The nanobody studied here covers a mostly helical surface of a ribosomal subunit interface protein from Burkholderiaceae, where aliphatic and aromatic side chains lie beside arginines and a histidine. All structures and outcomes that follow are computed, with each design judged at its predicted interface, and none is measured.

The target sequence is MRRTISDWTFRIMVEIQFENLPQSDAIEAAVNRFVMRLEATLCETTRCRVSVAADASRPVSGGPFFVHIEVDTPEKDLVSDEVSDIDVCVALLNAFHDMQTRARAHMRNERVALSACDRTLAGYRPRA

The starting nanobody is EVQLVESGGGLVQAGGSLRLSCVASGILTDDDIMAWYRQPPGNERDWVATIFESMISYADSVKGRFTVSRDNAKNTLYLQMNSLEPEDTATYYCWDYDEDIWGQGTLVTVSS

In silico complex, binder last:
Amino acid sequence: MRRTISDWTFRIMVEIQFENLPQSDAIEAAVNRFVMRLEATLCETTRCRVSVAADASRPVSGGPFFVHIEVDTPEKDLVSDEVSDIDVCVALLNAFHDMQTRARAHMRNERVALSACDRTLAGYRPRA
Amino acid sequence: EVQLVESGGGLVQAGGSLRLSCVASGILTDDDIMAWYRQPPGNERDWVATIFESMISYADSVKGRFTVSRDNAKNTLYLQMNSLEPEDTATYYCWDYDEDIWGQGTLVTVSS
């Protein structure tokens, strides 16, 4: 094992809201793994809010599903576009990819030297 | 920059099997999120499956027939496709979540 990163307190508070569908341990587990990547990119994030909703206008639970993400940073709040898909796994993937893209753009604009935070301490490995 | 190259596509009869490969130019690890998508002729790109670490998710239309695996020593992502149907005809793409890059695709044609 490489040098442990447990010496840093960088886990953010993750809040997941389910609307028009039951709470799901599988969705929560997936969200947490995506949020780890956001933490690696953003460094000083305190809270991530994820809304997962089924379409209230349809009586059948077959979708579409809607995912929305908000992330608090010291400089400003980052907000994803609302992403929808017939498959909840795809909606989550695309929403988090959108937020990850926004997080990278935000950090580039801040022009902060983040060598201690963004590549090695958060467990993220850039491809060689 | 990272590049992805798919291969293994071809013509196969319904009920047959194919194994697709996606070779990455960089080193793959268990932390990488990779996915397979497919684009049927004249249609939009559809999600097929995603892998990260030991977690693998499949679209309902392929569950039980398709299997994703990763060989990090070979920097290769695989898609094993069994019990192929004409509706599986598409160009198959691999995608890297972190790099946001796509391969060039490999065509699979399933004849009845």
């Amino acid at each position: 094992m490489r040098r442990t990163i447990s010496d840093w307190t960088f886990r953010i508070m993750v809040e997941i809201q389910f609307e028009n569908l039951p709470q799901s341990d599988a969705i929560e587990a997936a969200v947490n793994r995506f949020v780890m990547r956001l933490e690696a990119t953003l460094c000083e994030t305190t809270r991530c809010r994820v809304s997962v909703a089924a379409d209230a206008s349809r009586p059948v639970s077959g979708g579409p599903f809607f995912v929305h993400i908000e992330v608090d940073t010291p400089e400003k709040d980052l907000v994803s576009d609302e992403v929808s898909d017939i498959d909840v796994c795809v909606a989550l993937l695309n929403a988090f990819h959108d937020m990850q893209t926004r997080a990278r753009a935000h950090m580039r604009n801040e022009r902060v030297a983040l060598s201690a935070c963004d590549r090695t301490l958060a467990g993220y490995r850039p491809r060689a | 920059e990272v590049q992805l190259v798919e291969s293994g596509g071809g013509l196969v009869q319904a009920g047959g099997s194919l194994r697709l490969s996606c070779v990455a130019s960089g080193i793959l690890t268990d932390d990488d999120i990779m996915a397979w998508y497919r684009q049927p002729p004249g249609n939009e790109r559809d999600w097929v499956a995603t892998i990260f670490e030991s977690m693998i998710s499949y679209a309902d239309s392929v569950k039980g027939r398709f299997t994703v695996s990763r060989d990090n020593a070979k920097n290769t992502l695989y898609l094993q496709m069994n019990s192929l149907e004409p509706e599986d005809t598409a160009t198959y793409y691999c995608w890297d979540y972190d790099e946001d890059i796509w391969g060039q695709g490999t065509l699979v044609t399933v004849s009845s």

Residues are numbered sequentially along each chain, without an antibody numbering scheme. At the outset, the binder's CDR1 and CDR2 meet the target around R33, F34 and R37, its CDR3 reaches from there to target L93, H97 and R104, and its framework residue W47 rests on target D87 and V90. Every mutation is in the binder, and each mutant is made from and compared with the working design, the best found so far.

## Mutant 1: D98Q

In CDR3, D98 forms a salt bridge with target R37 and a backbone hydrogen bond to target R104. The prediction for D98Q is that binding falls. The mutant has no reliable pose. Glutamine can still form hydrogen bonds but is neutral, which suggests that the charge pairing matters here.

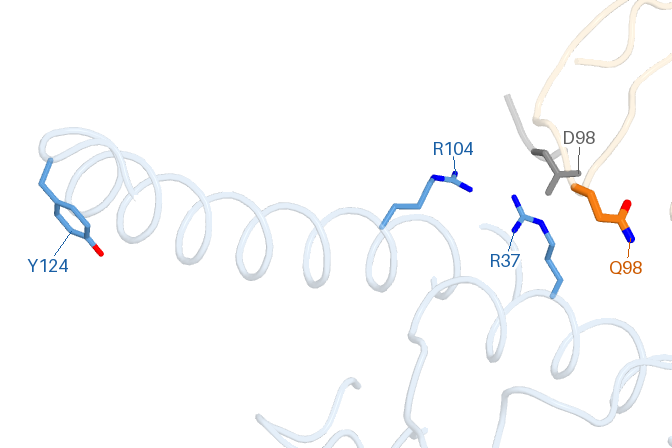
D98Q is shown with target R37, R104 and Y124; in the close-ups, the old side chain is gray, the new one orange and the target's residues blue. In every panel, a dashed line is a polar contact in that particular model; the text counts only contacts that most of the models share.

## Mutant 2: A59G and D100K

A59 in CDR2 has no lasting target contact, while D100 in CDR3 lies against target H97 and hydrogen bonds to it. Carrying A59G and D100K, the binder is predicted to attach far less firmly. Its placement becomes uncertain. Lysine reverses the charge near target R104 and glycine may loosen the backbone, but their effects cannot be separated.

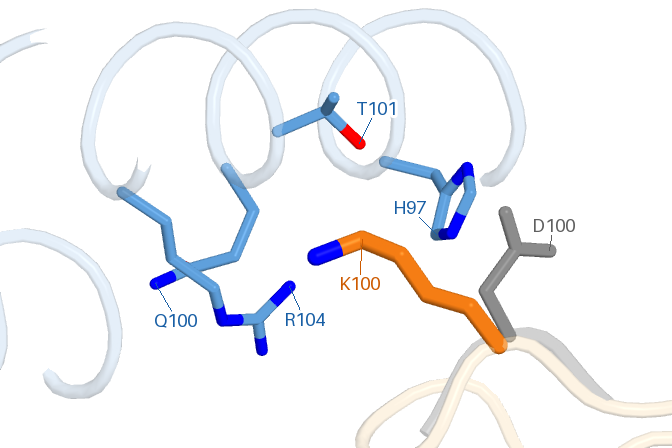
D100K is overlaid on the earlier pose, with target H97, Q100, T101 and R104.

## Mutant 3: S57R and D100G

S57 in CDR2 only grazes target C89, and S57R is paired with D100G, which removes the side chain bonded to target H97. The pair is expected to weaken the complex greatly. No convincing arrangement emerges, and either the bulky arginine or the missing aspartate could be responsible.

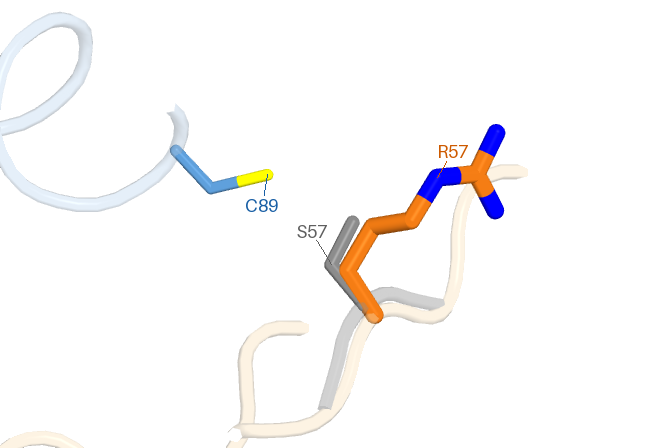
S57R is overlaid on the earlier pose, beside target C89.

## Mutant 4: D100Y

Here the aspartate that bonds to target H97 changes alone, to tyrosine. The computed outcome is a large loss of binding. With no dependable pose to inspect, one can only infer that a large, neutral ring substitutes poorly for a compact carboxylate.

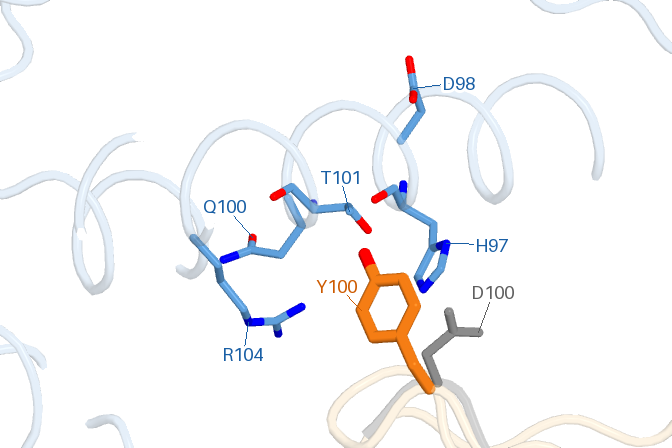
D100Y is overlaid on the earlier pose, with target H97, Q100, R104 and their neighbours.

## Mutant 5: W95L

W95 in CDR3 lies across target L93 and H97. For W95L, predicted affinity is sharply down. The binder no longer settles in a defined position. Leucine is also hydrophobic, so what is missing is probably the breadth of the flat indole ring.

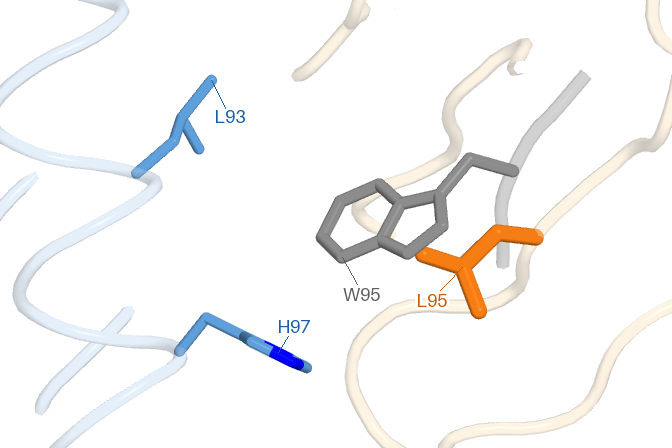
W95L is shown with target L93 and H97.

## Mutant 6: E53G

E53 in CDR2 leans on target R33 and forms a salt bridge with it. Set against the working design, E53G is a stronger predicted binder, and it takes over that role. Glycine hardly reaches R33, but binder F52 gains contact with target A30, and binder M55 with target A26. Losing the glutamate may let the loop settle against the helix, outweighing an exposed salt bridge.

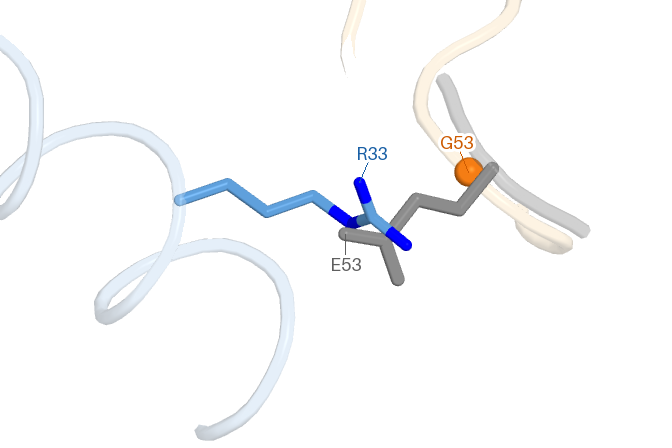
E53G is shown near target R33, with the old binder laid onto the new pose.

## Mutant 7: T50L

T50 in CDR2 makes only glancing contact with target L93. The prediction for T50L is essentially flat binding, so the mutation is not kept. Leucine does pack against L93, a good chemical match, but this added contact evidently counts for little here.

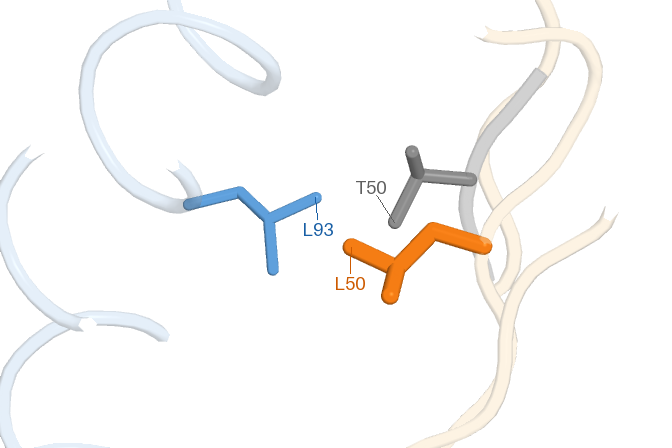
T50L is shown with target L93.

## Mutant 8: S57D

In the working design, S57 now rests against target C89. Carrying S57D, the binder is expected to attach about as firmly as before, and the serine stays. Aspartate finds no steady partner, and binder M55 leaves target A26. Both lost contacts appear dispensable in this setting.

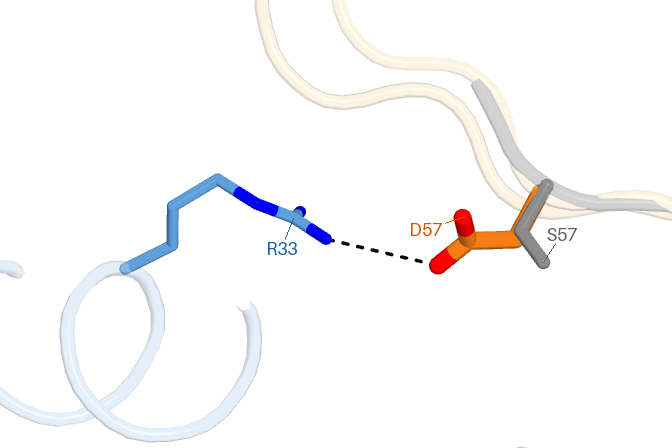
S57D is shown with target R33, the old binder being laid onto the new pose.

## Mutant 9: M55I

M55 in CDR2 spans target A26, A30 and C89. M55I is expected to weaken the complex. Isoleucine makes no persistent contact, the pose shifts, and binder D100 loses its hydrogen bond to target H97. A shorter, branched side chain may be unable to reach the same surface within this version of the loop.

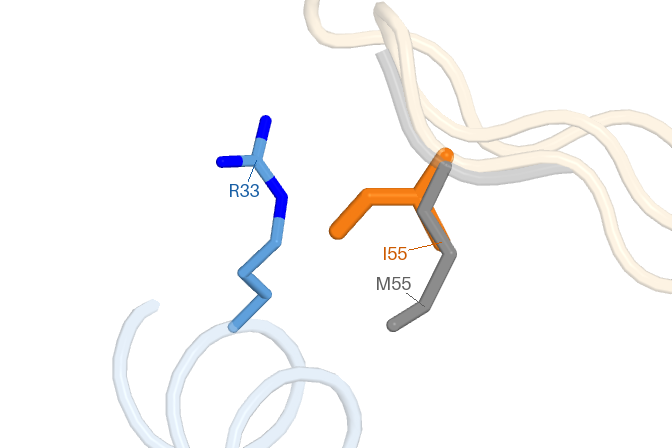
M55I is shown with target R33, the old binder being laid onto the new pose.

## Mutant 10: I33L

The binder's I33, in CDR1, sits against target F34 and R37. The modelled outcome of I33L is a large loss of binding. No trustworthy pose remains. Because the two residues are isomers of similar hydrophobicity, the position of the branch seems to matter, either for the fit or for the loop's shape.

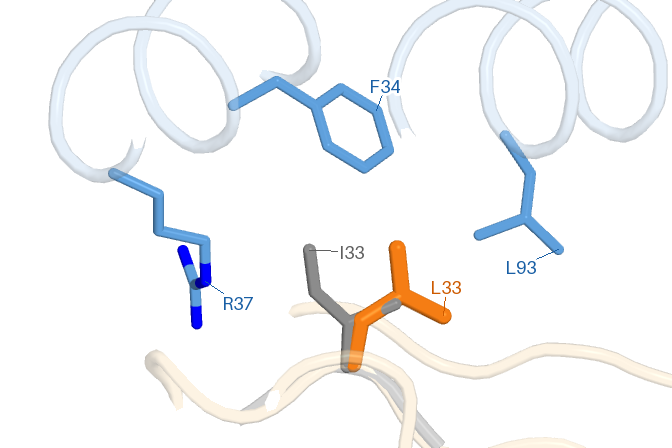
I33L is overlaid on the earlier pose, with target F34, R37 and L93.

## Mutant 11: Y97M

Y97 in CDR3 nestles among target F34, R37, L93, F96 and H97, and hydrogen bonds to the backbone of F96. With Y97M, computed affinity drops steeply. The complex cannot be placed with confidence. Methionine lacks both the ring and the hydroxyl, which probably serve together to fill this site and fix the loop in it.

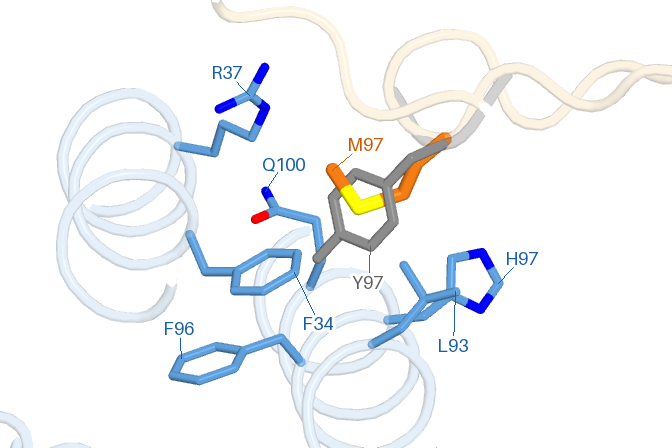
Y97M is overlaid on the earlier pose, with target F34, R37, L93, F96, H97 and Q100.

## Mutant 12: F52Y

F52 in CDR2 contacts target A30 and C89. Compared with the working design, F52Y is a weaker predicted binder. Tyrosine lies against target R33 and R37 instead, while binder W47 loses target D87 and binder M55 loses target A26. The added hydroxyl may suit the nonpolar patch poorly, drawing the ring toward more polar surroundings.

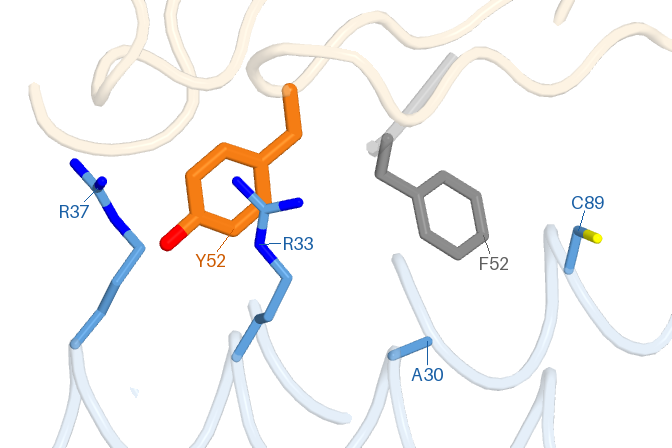
F52Y is shown with target A30, R33, R37 and C89.

## Mutant 13: D31E and Y97R

D31 in CDR1 now forms a salt bridge with target R33, besides a backbone hydrogen bond to target R37. D31E lengthens it, while Y97R replaces the ring lodged between target F34 and F96. The prediction is that binding falls heavily. No clear pose is found. A positive charge in that largely hydrophobic site is a plausible cause, although D31E may contribute.

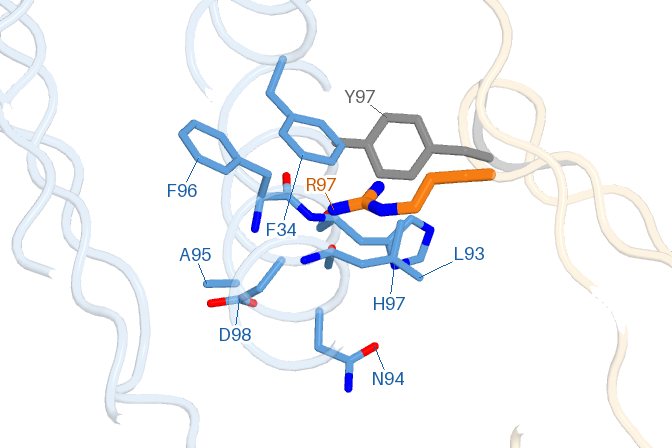
Y97R is overlaid on the earlier pose, with target F34, L93, F96, H97 and nearby residues.

## Mutant 14: F52I

The phenylalanine on target A30 and C89 now becomes isoleucine. Carrying F52I, the binder is predicted to attach more firmly, and this becomes the working design. Isoleucine keeps A30 and trades C89 for target F34, although binder M55 loses target A26. Taken with F52Y, this suggests that a compact, nonpolar side chain fits the helix better than a ring.

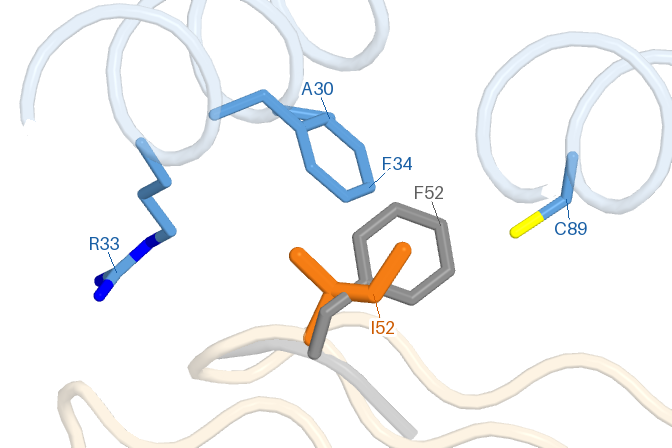
F52I is shown with target A30, R33, F34 and C89.

## Mutant 15: D31Y

D31 still pairs with target R33 and bonds through its backbone to target R37. D31Y is expected to weaken the complex. Tyrosine preserves the backbone bond and lies on target R33 and M36, but that packing apparently fails to repay the lost salt bridge.

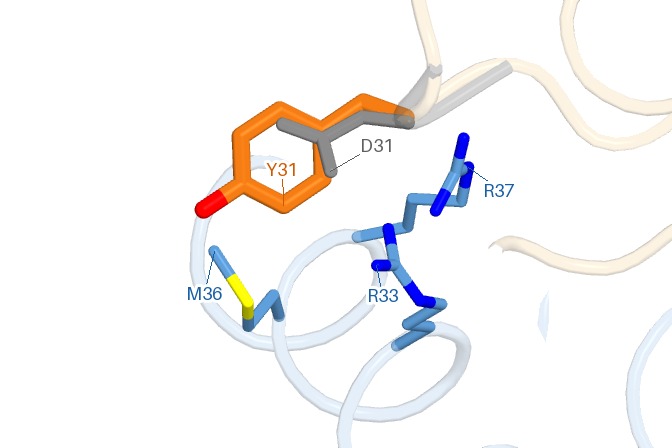
D31Y is shown with target R33, M36 and R37.

## Mutant 16: I33R and Y97L

Binder I33 and Y97 both touch target F34 and R37, and Y97 continues to target L93, F96 and H97. The predicted outcome of I33R with Y97L is a severe loss of binding. The model offers no firm placement. Arginine may be repelled by target R37, and leucine cannot form the tyrosine's side-chain hydrogen bond, so either could explain the result.

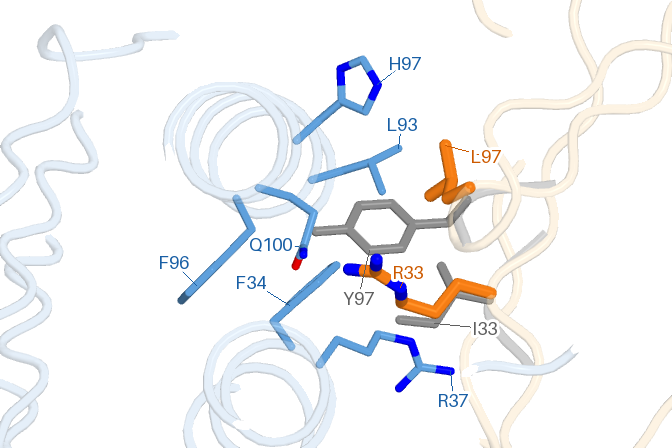
Y97L and I33R are overlaid on the earlier pose, with target F34, R37, L93, F96, H97 and Q100.

## Mutant 17: D31Y and D100P

This mutant replaces the aspartates that engage target R33 and H97, respectively. For D31Y with D100P, modelled affinity is down. Tyrosine again lies on target R33 and M36, and proline has no stable contact. Binder W95 loses target H97, while binder M55 gains target I27. Since D31Y is unfavourable alone, the proline's share is unclear, but the pose evidently can survive without D100.

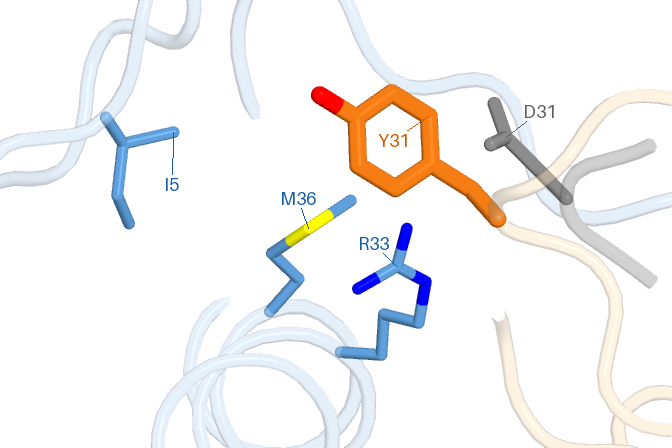
D31Y is shown with target I5, R33 and M36.

## Mutant 18: T50L and M55I

T50 only brushes target L93, and M55 now rests on target C89. Set against the working design, the mutant with T50L and M55I is a stronger predicted binder, and both mutations are carried forward. L50 packs against target C89, V90 and L93, I55 covers target A26 and A30, and binder I52 adds target R33.

Singly, before F52I, T50L was neutral and M55I unfavourable. Leucine may now cover C89 as isoleucine takes up the alanines, but cooperation within the pair cannot be distinguished from an effect of I52.

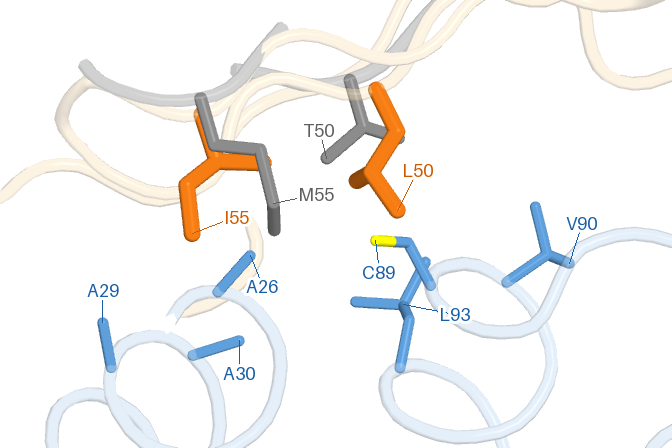
M55I and T50L are shown with target A26, A29, A30, C89, V90 and L93.

## Mutant 19: G53L and S54T

G53 and S54 in CDR2 each lie just within reach of target R33. The prediction for G53L with S54T is little change in binding, and neither is kept. Leucine contacts target A29 and R33, threonine has no steady partner, and the pose shifts. Binder D31 loses its salt bridge, its backbone bond and binder I33's packing move from target R37 to R33, and binder I55 gains target C89. The gains and losses seem to cancel.

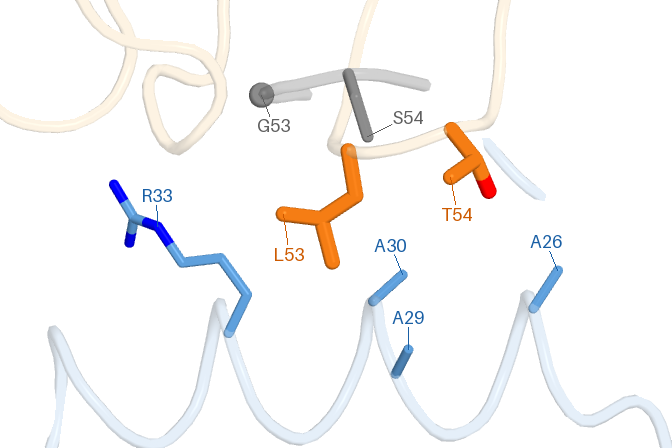
G53L and S54T are shown with target A26, A29, A30 and R33.

## The resulting design and its target

The best design overall is mutant 18, which carries T50L, F52I, E53G and M55I, all in CDR2. Its predicted binding is far better than that of the starting nanobody, and its interface is modelled with confidence.

Its sequence is EVQLVESGGGLVQAGGSLRLSCVASGILTDDDIMAWYRQPPGNERDWVALIIGSIISYADSVKGRFTVSRDNAKNTLYLQMNSLEPEDTATYYCWDYDEDIWGQGTLVTVSS

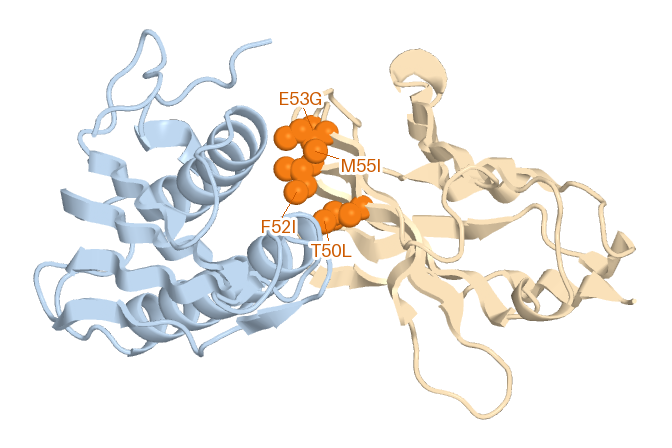
The whole final complex is shown with the target in pale blue, the binder in pale orange and the side chains that differ from the start as orange spheres.

The predictions favour keeping the CDR3 core: tyrosine at binder position 97 to fill the site around target F34 and F96, tryptophan at 95 over target L93 and H97, and aspartates at 98 and 100 for target R37 and H97. In CDR1, they favour isoleucine at 33 against target F34, and aspartate at 31 beside target R33. Binder W47 and S57 meet target D87 at the margin, though position 57 also tolerates aspartate.

In CDR2, the predictions favour aliphatic side chains at 50, 52 and 55, fitted as a group to target A26, A30, F34, C89, V90 and L93, with glycine in preference to glutamate at 53. They argue against shrinking the CDR3 aromatics, neutralizing D98, placing tyrosine at 31, 52 or 100, and assuming that leucine and isoleucine are interchangeable.